A glutamate on one of the target's helices, flanked by an arginine and a threonine, offers this antibody both a charged tip for hydrogen bonding and a short carbon stem to lean against. The target is a DUF3263 domain-containing protein from Bowdeniella nasicola, possibly a single domain of it.

Target sequence: MGELSEVEQAMLRFESQYWRLAGAKERAIRETFDVTSTEYYLHLARLIDRPEAMAAHPMTVKKLLNERDSRARSRARRQRVDVNR

The binder is an antibody Fv, starting from: VH: EVKLQQSGAELARPGTSVKLSCKASGYDLDGHSTQWIKQRPGQGLEWIGAVHPAFELSRFSQKFKGKATLTADKSSSTAYMQLSSLSSEDSAVYFCARYGDDDDESNYFAYHYWGQGTSVTVSA VL: DIVMTQSQKFMSTSIGDRVSITCKASQNIGKYLAWYQQKPGQSPKLLIYSASTRHTGVPDRFIGSESGTDFTLTISNMQSEDLADYFCQQALTGPVAFGAGTKLELK

Structure prediction before any mutation:
């Protein structure tokens, strides 16, 4: 599609950091990107699926995709349990 | 103690540039964005933009794109704003500001810390 | 963009009065609203954040309140040092906009 924007590059650099506390990350998102965390994560979800993001920031994108896959597996297990009840 | 110390008044000719500084003390500049606000005499406050040094990201209101450039120097703990192609419309007081450390608050985007302001006067 | 409207540019008041300064948001901003006080030749000073929470050191006579998109800064028992400009600021999405300000003057 095209090159990553300056904001998109910054998002991937931001995600490459270790965020110990969720509250601190949420504040940093608002301060860094001037958007709500809801908006930020919507944009991030689209960004990590783009081939340009994987090409530019492979370790960070792999980390984020693994975290998404782990959440999806956890939801699938809970739904399977709920259905069997 | 968090403090923002701004550079002194500027007198400039139209078409030139000026570079304003905002020296931070009492916190790590690299951990926060520095916000810049314009106020013309007897007028309200206008957001210019912000720079976050750790993420190499500057953001601007549409009005100030191409007018302002925001940078920061970690080693001197100083943020900078350069105003280019100056005109009489750029005559104003310019403030730097920072958000509060608000871990438990629902209102994060309030400016808890302000510099004292730098007056820029553009005259022929 | 979110527009913040302070419809009164000037308000006349007397020492000891209760005065209310209003600010209206163009859309729902929840509690993401701040109030600032500014005296001539000075930088703005934060008074209220989260619509109603007083900043450290702000006297109890400064009261922030909200109803929908209408926000009010009330000064009970107005003092001479309270003669200043007052600005609201939406704090929901980045530093987007300030109100135009309301100047308190003596009658």
């Amino acid at each position: 599609m095209g090159e990553l924007s300056e904001v998109e590059q910054a998002m991937l650099r931001f995600e490459s950091q270790y965020w110990r506390l969720a509250g601190a990350k949420e504040r940093a998102i608002r301060e860094t990107f001037d958007v709500t965390s809801t908006e930020y994560y919507l944009h991030l979800a689209r960004l990590i699926d783009r081939p340009e993001a994987m090409a530019a920031h492979p370790m960070t994108v792999k980390k984020l995709l693994n975290e998404r896959d782990s959440r999806a597996r956890s939801r699938a297990r809970r739904q399977r349990v709920d259905v069997n009840r | 103690e968090v403090k923002l110390q701004q550079s002194g008044a500027e007198l400039a000719r139209p078409g030139t540039s000026v570079k304003l500084s905002c020296k931070a003390s009492g916190y790590d500049l690299d951990g926060h964005s520095t916000q810049w606000i314009k106020q013309r005499p007897g007028q309200g406050l206008e957001w210019i933009g912000a720079v976050h040094p750790a993420f190499e990201l500057s953001r601007f209101s549409q009005k100030f794109k191409g007018k302002a450039t925001l940078t920061a120097d970690k080693s001197s703990s100083t943020a900078y704003m350069q105003l280019s192609s100056l005109s009489s419309e750029d005559s104003a007081v310019y403030f730097c500001a920072r958000y509060g450390d608000d871990d438990d608050e629902s209102n994060y985007f309030a400016y808890h810390y302000w510099g004292q302001g730098t007056s820029v006067t553009v005259s022929a | 963009d979110i527009v913040m409207t302070q419809s009164q540019k000037f308000m006349s008041t007397s020492i000891g009065d209760r005065v209310s300064i209003t600010c209206k948001a163009s859309q729902n901003i929840g509690k993401y609203l701040a109030w600032y006080q500014q005296k001539p030749g000075q930088s703005p000073k934060l008074l209220i954040y989260s619509a109603s929470t007083r900043h450290t050191g702000v006297p109890d006579r400064f009261i922030g309140s909200e109803s929908g998109t209408d926000f009010t800064l009330t000064i009970s028992n107005m003092q001479s040092e309270d003669l200043a400009d007052y600005f609201c600021q939406q704090a929901l999405t980045g530093p987007v906009a300030f109100g135009a300000g309301t100047k308190l003057e003596l009658k």

HC and LC mark the binder's heavy and light chains, each numbered sequentially. Every structure and outcome here is a model's prediction, not a laboratory measurement.

Our glutamate is target E31, met at the outset by HC H32, S33 and Y99. CDR-H2 lies across target A10, F14, T32 and F33, while CDR-H3 approaches target R27 and R30. Each mutant is built on, and compared with, the best design so far, called the template.

## Mutant 1

Problem: Is the binder with HC Y108K predicted to be weaker or stronger?

Solution: Neither. In CDR-H3, the tyrosine rests against target R27 and R30. Lysine gives up R30, keeps R27 and hydrogen-bonds to its backbone, while HC D102 also settles against R27. The exchanges seem to balance, and the template stays.

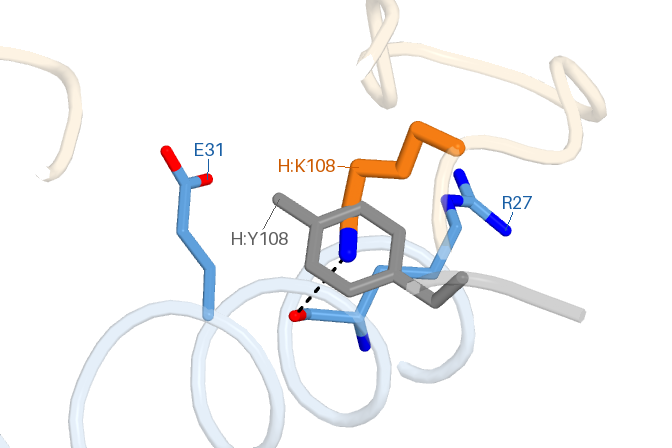
HC Y108K near target R27 and E31, with the old binder laid onto the new pose; close-ups show the old side chain gray, the new one orange and target residues blue. These views use one predicted model apiece and draw its polar contacts as dashes; a bond that most other predictions lack is treated as absent in the text.

## Mutant 2

Problem: Does HC S33F make for a better or a worse predicted binder?

Solution: A worse one. This CDR-H1 serine sits against target E31 and forms a backbone hydrogen bond with it. With phenylalanine, the model cannot place the binder reliably. A large nonpolar ring probably suits this polar spot poorly, so we keep serine.

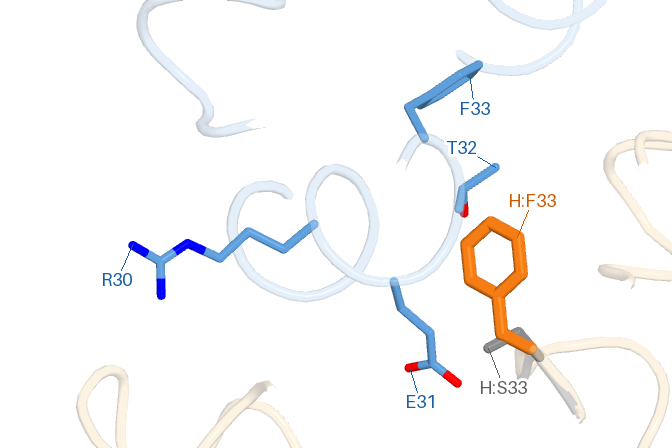
HC S33F laid onto the earlier pose, beside target R30, E31, T32 and F33.

## Mutant 3

Problem: How would you rate HC F55L: helpful, harmful or neutral?

Solution: It is predicted to hurt. The CDR-H2 phenylalanine nestles among target F14, Q17, W19 and T32, with a backbone hydrogen bond to R13. The mutant has no dependable pose and is dropped. Leucine is hydrophobic too, but presumably cannot cover this partly aromatic patch as a flat ring does.

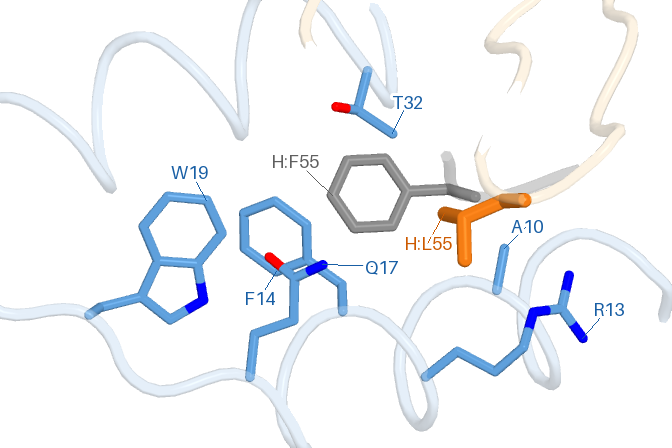
HC F55L laid onto the earlier pose, among target A10, R13, F14, Q17, W19 and T32.

## Mutant 4

Problem: Is the HC Y108V mutant expected to bind more poorly than the template?

Solution: No, about equally. Valine retains target R27 and loses R30, while HC F55 trades target W19 for R13. Since both lysine and valine serve here, the tyrosine ring appears dispensable. The template is unchanged.

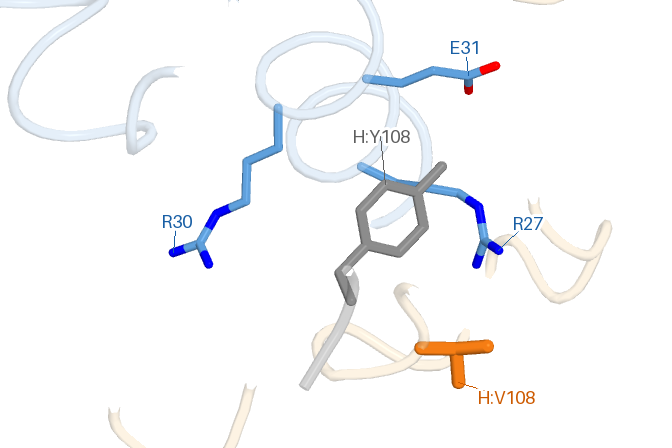
HC Y108V with target R27, R30 and E31.

## Mutant 5

Problem: Is predicted binding lower or higher after HC S106G?

Solution: Essentially the same. Neither serine nor glycine makes lasting contact with the target from this CDR-H3 position. Any added loop flexibility seems to matter little, and serine stays.

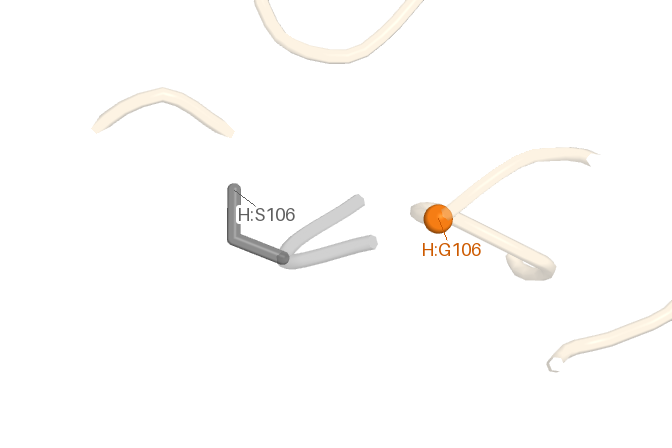
HC S106G, the old binder laid onto the new pose, with no target residue close enough to draw.

## Mutant 6

Problem: Weaker or stronger: what do we expect of HC E56W + LC G94R?

Solution: Weaker, by prediction. HC E56 in CDR-H2 grazes target E6 and R13, and LC G94 in CDR-L3 grazes target D34. Arginine might seem a natural partner for that aspartate, yet the mutant's placement is uncertain. Both replacements add bulk and either could be responsible; neither is kept.

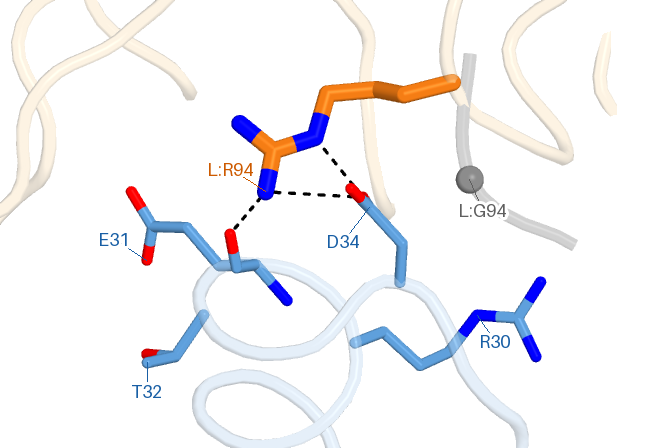
LC G94R with target R30, E31, T32 and D34.

## Mutant 7

Problem: Can you judge whether HC L57F + Y99F gives a better or a worse binder?

Solution: A worse binder, the model says, and one without a trustworthy pose. HC L57 fits among target V7, A10, T32 and F33, while HC Y99 in CDR-H3 leans on target E31. A ring may crowd the first site, or the hydroxyl may be missed at the second. We cannot separate the two, and discard both.

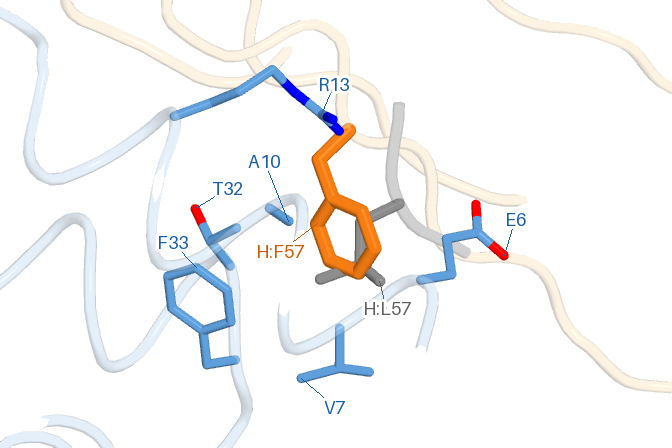
HC L57F among target E6, V7, A10, R13, T32 and F33.

## Mutant 8

Problem: Does HC S58Y + R59E help, hurt or make no difference?

Solution: It hurts predicted binding. In CDR-H2, S58 only brushes target E6, but R59 forms a salt bridge with target D34 and both touches F33 and hydrogen-bonds to its backbone. No convincing pose remains. Setting acid against acid is a plausible cause, though the tyrosine may contribute. The template stands.

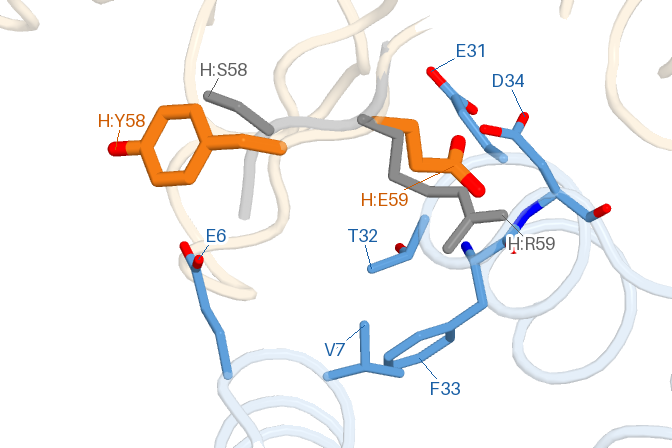
HC S58Y + R59E laid onto the earlier pose, near target E6, V7 and E31 through D34.

## Mutant 9

Problem: Is the HC S33I mutant a poorer binder than the template?

Solution: Yes, it is computed to be poorer. Serine's fit against target E31 gives way to an unresolved pose. Isoleucine, like phenylalanine, is bulky and nonpolar, which suggests that such side chains are unwelcome beside this carboxylate. Serine remains.

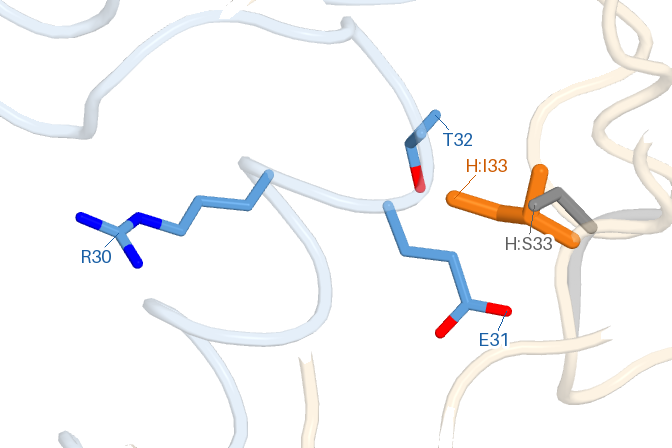
HC S33I laid onto the earlier pose, beside target R30, E31 and T32.

## Mutant 10

Problem: Does predicted binding fall or rise after HC G31S + D102Y?

Solution: It rises. In CDR-H3, D102 scarcely reaches target R27, whereas tyrosine lies along target A24, R27, A28 and E31, with a backbone hydrogen bond to R27 and a hydrogen bond to E31. HC F109 gains target R27 and HC F55 gains R13, while HC Y108 lets go of R27 and R30. In CDR-H1, G31 skims target E31 and serine makes no steady contact.

A ring with a polar tip suits a helix face of alanines and charged residues, so tyrosine is the likelier contributor, but neither replacement is tested alone. Both enter the new template.

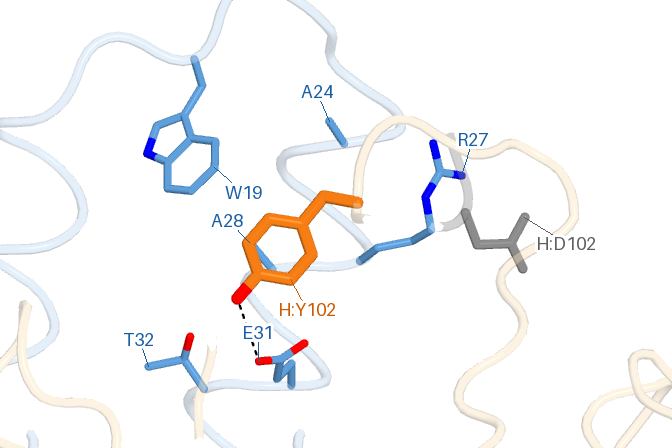
HC D102Y with target W19, A24, R27, A28, E31 and T32, the old binder laid onto the new pose.

## Mutant 11

Problem: Should the binder with HC F55G be weaker or stronger?

Solution: Far weaker, in the prediction. The template's ring touches target R13, F14, Q17 and T32. Glycine removes the side chain, and the model finds no settled arrangement. Together with the leucine mutant, this points to the ring as an anchor, and it stays.

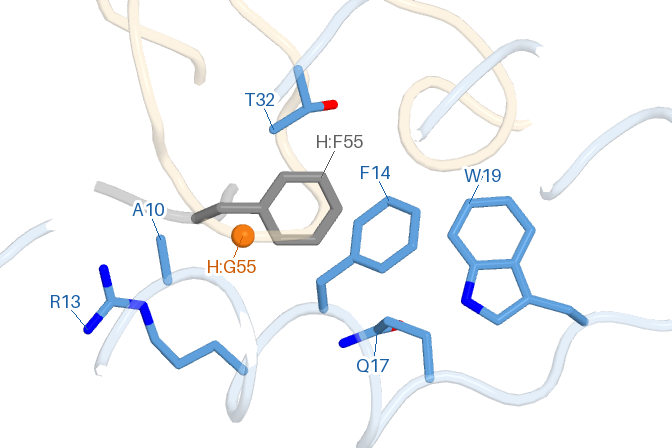
HC F55G among target A10, R13, F14, Q17, W19 and T32.

## Mutant 12

Problem: Would you call the binder better or worse with HC E56T?

Solution: Worse, as modelled. In the present template, E56 rests against target R13 and forms a salt bridge with it. Threonine, shorter and uncharged, only skims target E6 and R13. HC H32 also loses its hydrogen bond to target E31, and a new salt bridge from HC E105 to target R27 apparently fails to compensate. We keep glutamate.

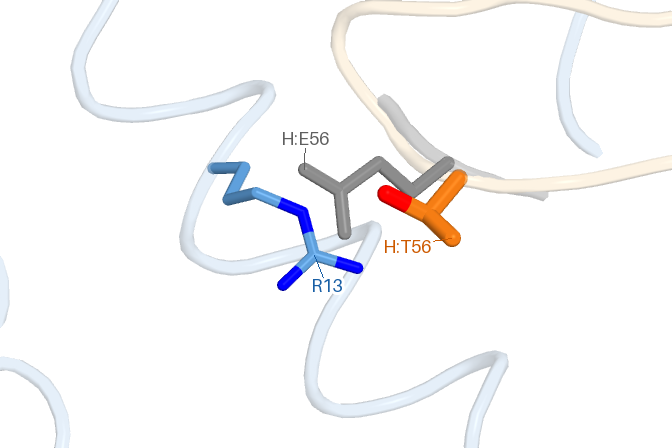
HC E56T beside target R13.

## Mutant 13

Problem: Rate HC D104Y: helps, hurts or neutral?

Solution: It hurts predicted binding badly. This CDR-H3 aspartate makes only glancing contact with target R27, yet tyrosine leaves the binder without a credible pose. The contacts do not explain so large a loss; loop shape or charge may be involved. The replacement is rejected.

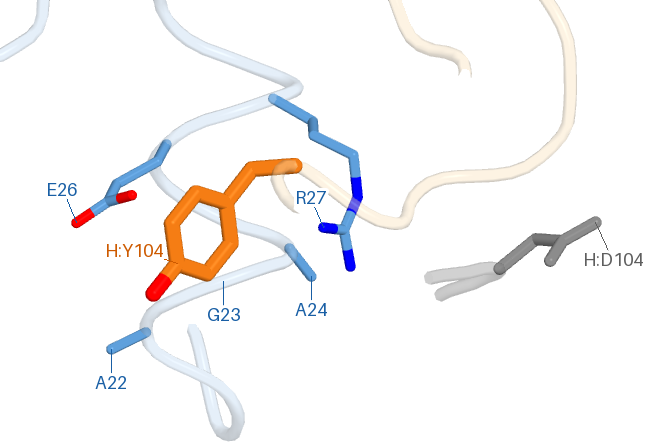
HC D104Y laid onto the earlier pose, near target A22, G23, A24, E26 and R27.

## Mutant 14

Problem: Is the HC D103E mutant expected to be poorer than the template?

Solution: No, it is a better predicted binder. The aspartate in CDR-H3 lightly touches target L21, A24 and R27; glutamate lightly touches just the last two. The charge is unchanged and the reach longer, but no new contact accounts for the gain. This mutant becomes the template.

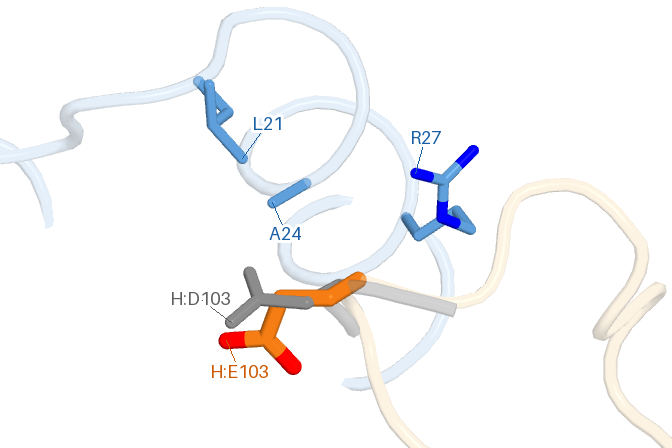
HC D103E with target L21, A24 and R27.

## Mutant 15

Problem: After HC H32K + L57V, is binding lower or higher?

Solution: Predicted binding is much lower, and the pose is in doubt. HC H32 in CDR-H1 hydrogen-bonds to target E31, and HC L57 contacts target E6, V7, A10, T32 and F33. Valine may fall short of that patch, or lysine may be a poor stand-in for histidine. Neither is isolated, and neither is kept.

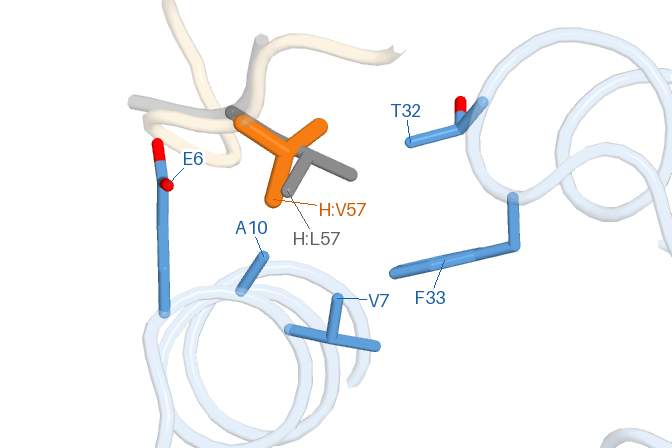
HC L57V laid onto the earlier pose, among target E6, V7, A10, T32 and F33.

## Mutant 16

Problem: Weaker or stronger: HC D104Y on the template that now carries HC E103?

Solution: Weaker, the model predicts. Tyrosine, like aspartate, merely grazes target R27. Farther off, HC R59 loses its contact with target T32 and its hydrogen bonds to the backbone of E31 and T32. The effect may therefore be indirect, through how the binder sits. Aspartate stays.

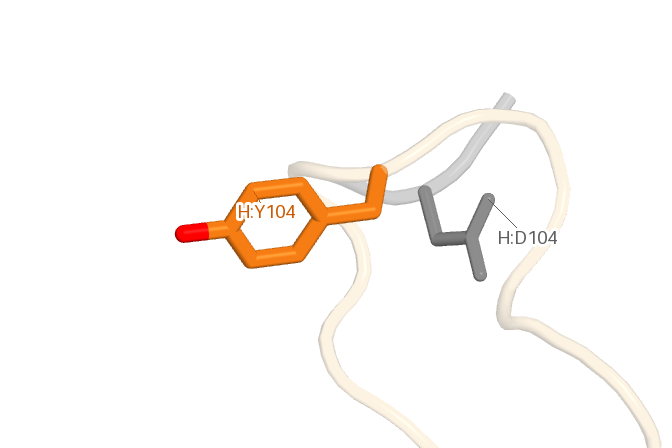
HC D104Y, with no target residue near enough to draw.

## Mutant 17

Problem: Does HC S33N turn this into a better or a worse binder?

Solution: A better predicted binder. Asparagine stays against target E31, gives up serine's backbone hydrogen bond and forms a hydrogen bond to target T32. HC Q35 now hydrogen-bonds to E31 while HC H32 ceases to, and HC E103 meets target L21. HC H52 leaves target T32, and HC R59 leaves F33. A compact amide can presumably join a polar network that phenylalanine and isoleucine cannot. We carry it forward.

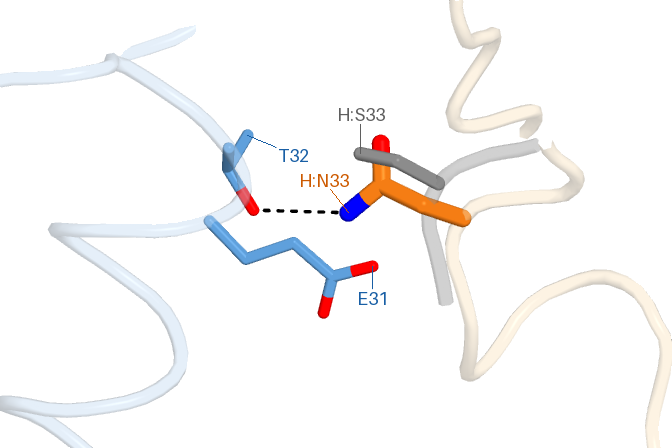
HC S33N beside target E31 and T32.

## What the target wants

The best design carries HC G31S + S33N + D102Y + D103E. It is predicted to bind far better than the starting antibody, with a confidently modelled interface.

Final sequence: VH: EVKLQQSGAELARPGTSVKLSCKASGYDLDSHNTQWIKQRPGQGLEWIGAVHPAFELSRFSQKFKGKATLTADKSSSTAYMQLSSLSSEDSAVYFCARYGDYEDESNYFAYHYWGQGTSVTVSA VL: DIVMTQSQKFMSTSIGDRVSITCKASQNIGKYLAWYQQKPGQSPKLLIYSASTRHTGVPDRFIGSESGTDFTLTISNMQSEDLADYFCQQALTGPVAFGAGTKLELK

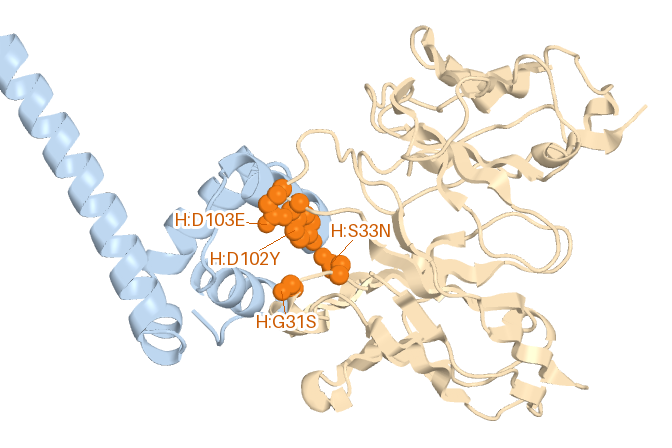
The final complex, target pale blue and binder pale orange, with side chains that differ from the start as orange spheres.

Around target E31 and T32, the predictions favor side chains that can both fit closely and hydrogen-bond: asparagine at HC 33, glutamine at HC 35 and tyrosine at HC 102, the last tested only alongside HC S31. HC Y99 and F109 add aromatic cover, and LC L92 and G94 supply backbone hydrogen bonds to target R30 and D34.

In CDR-H2, they favor an aromatic ring at HC 55 against target F14 and an acid at HC 56 facing R13. HC L57, on the hydrophobic patch, and HC R59, bonded to the target backbone, are worth keeping, though each is changed only in paired replacements. In CDR-H3, glutamate is preferred at HC 103 and aspartate at HC 104, while HC 106 and 108 tolerate the changes tried.

The predictions argue against bulky nonpolar residues at HC 33, shrinking the ring at HC 55, removing the charge at HC 56 and placing tyrosine at HC 104.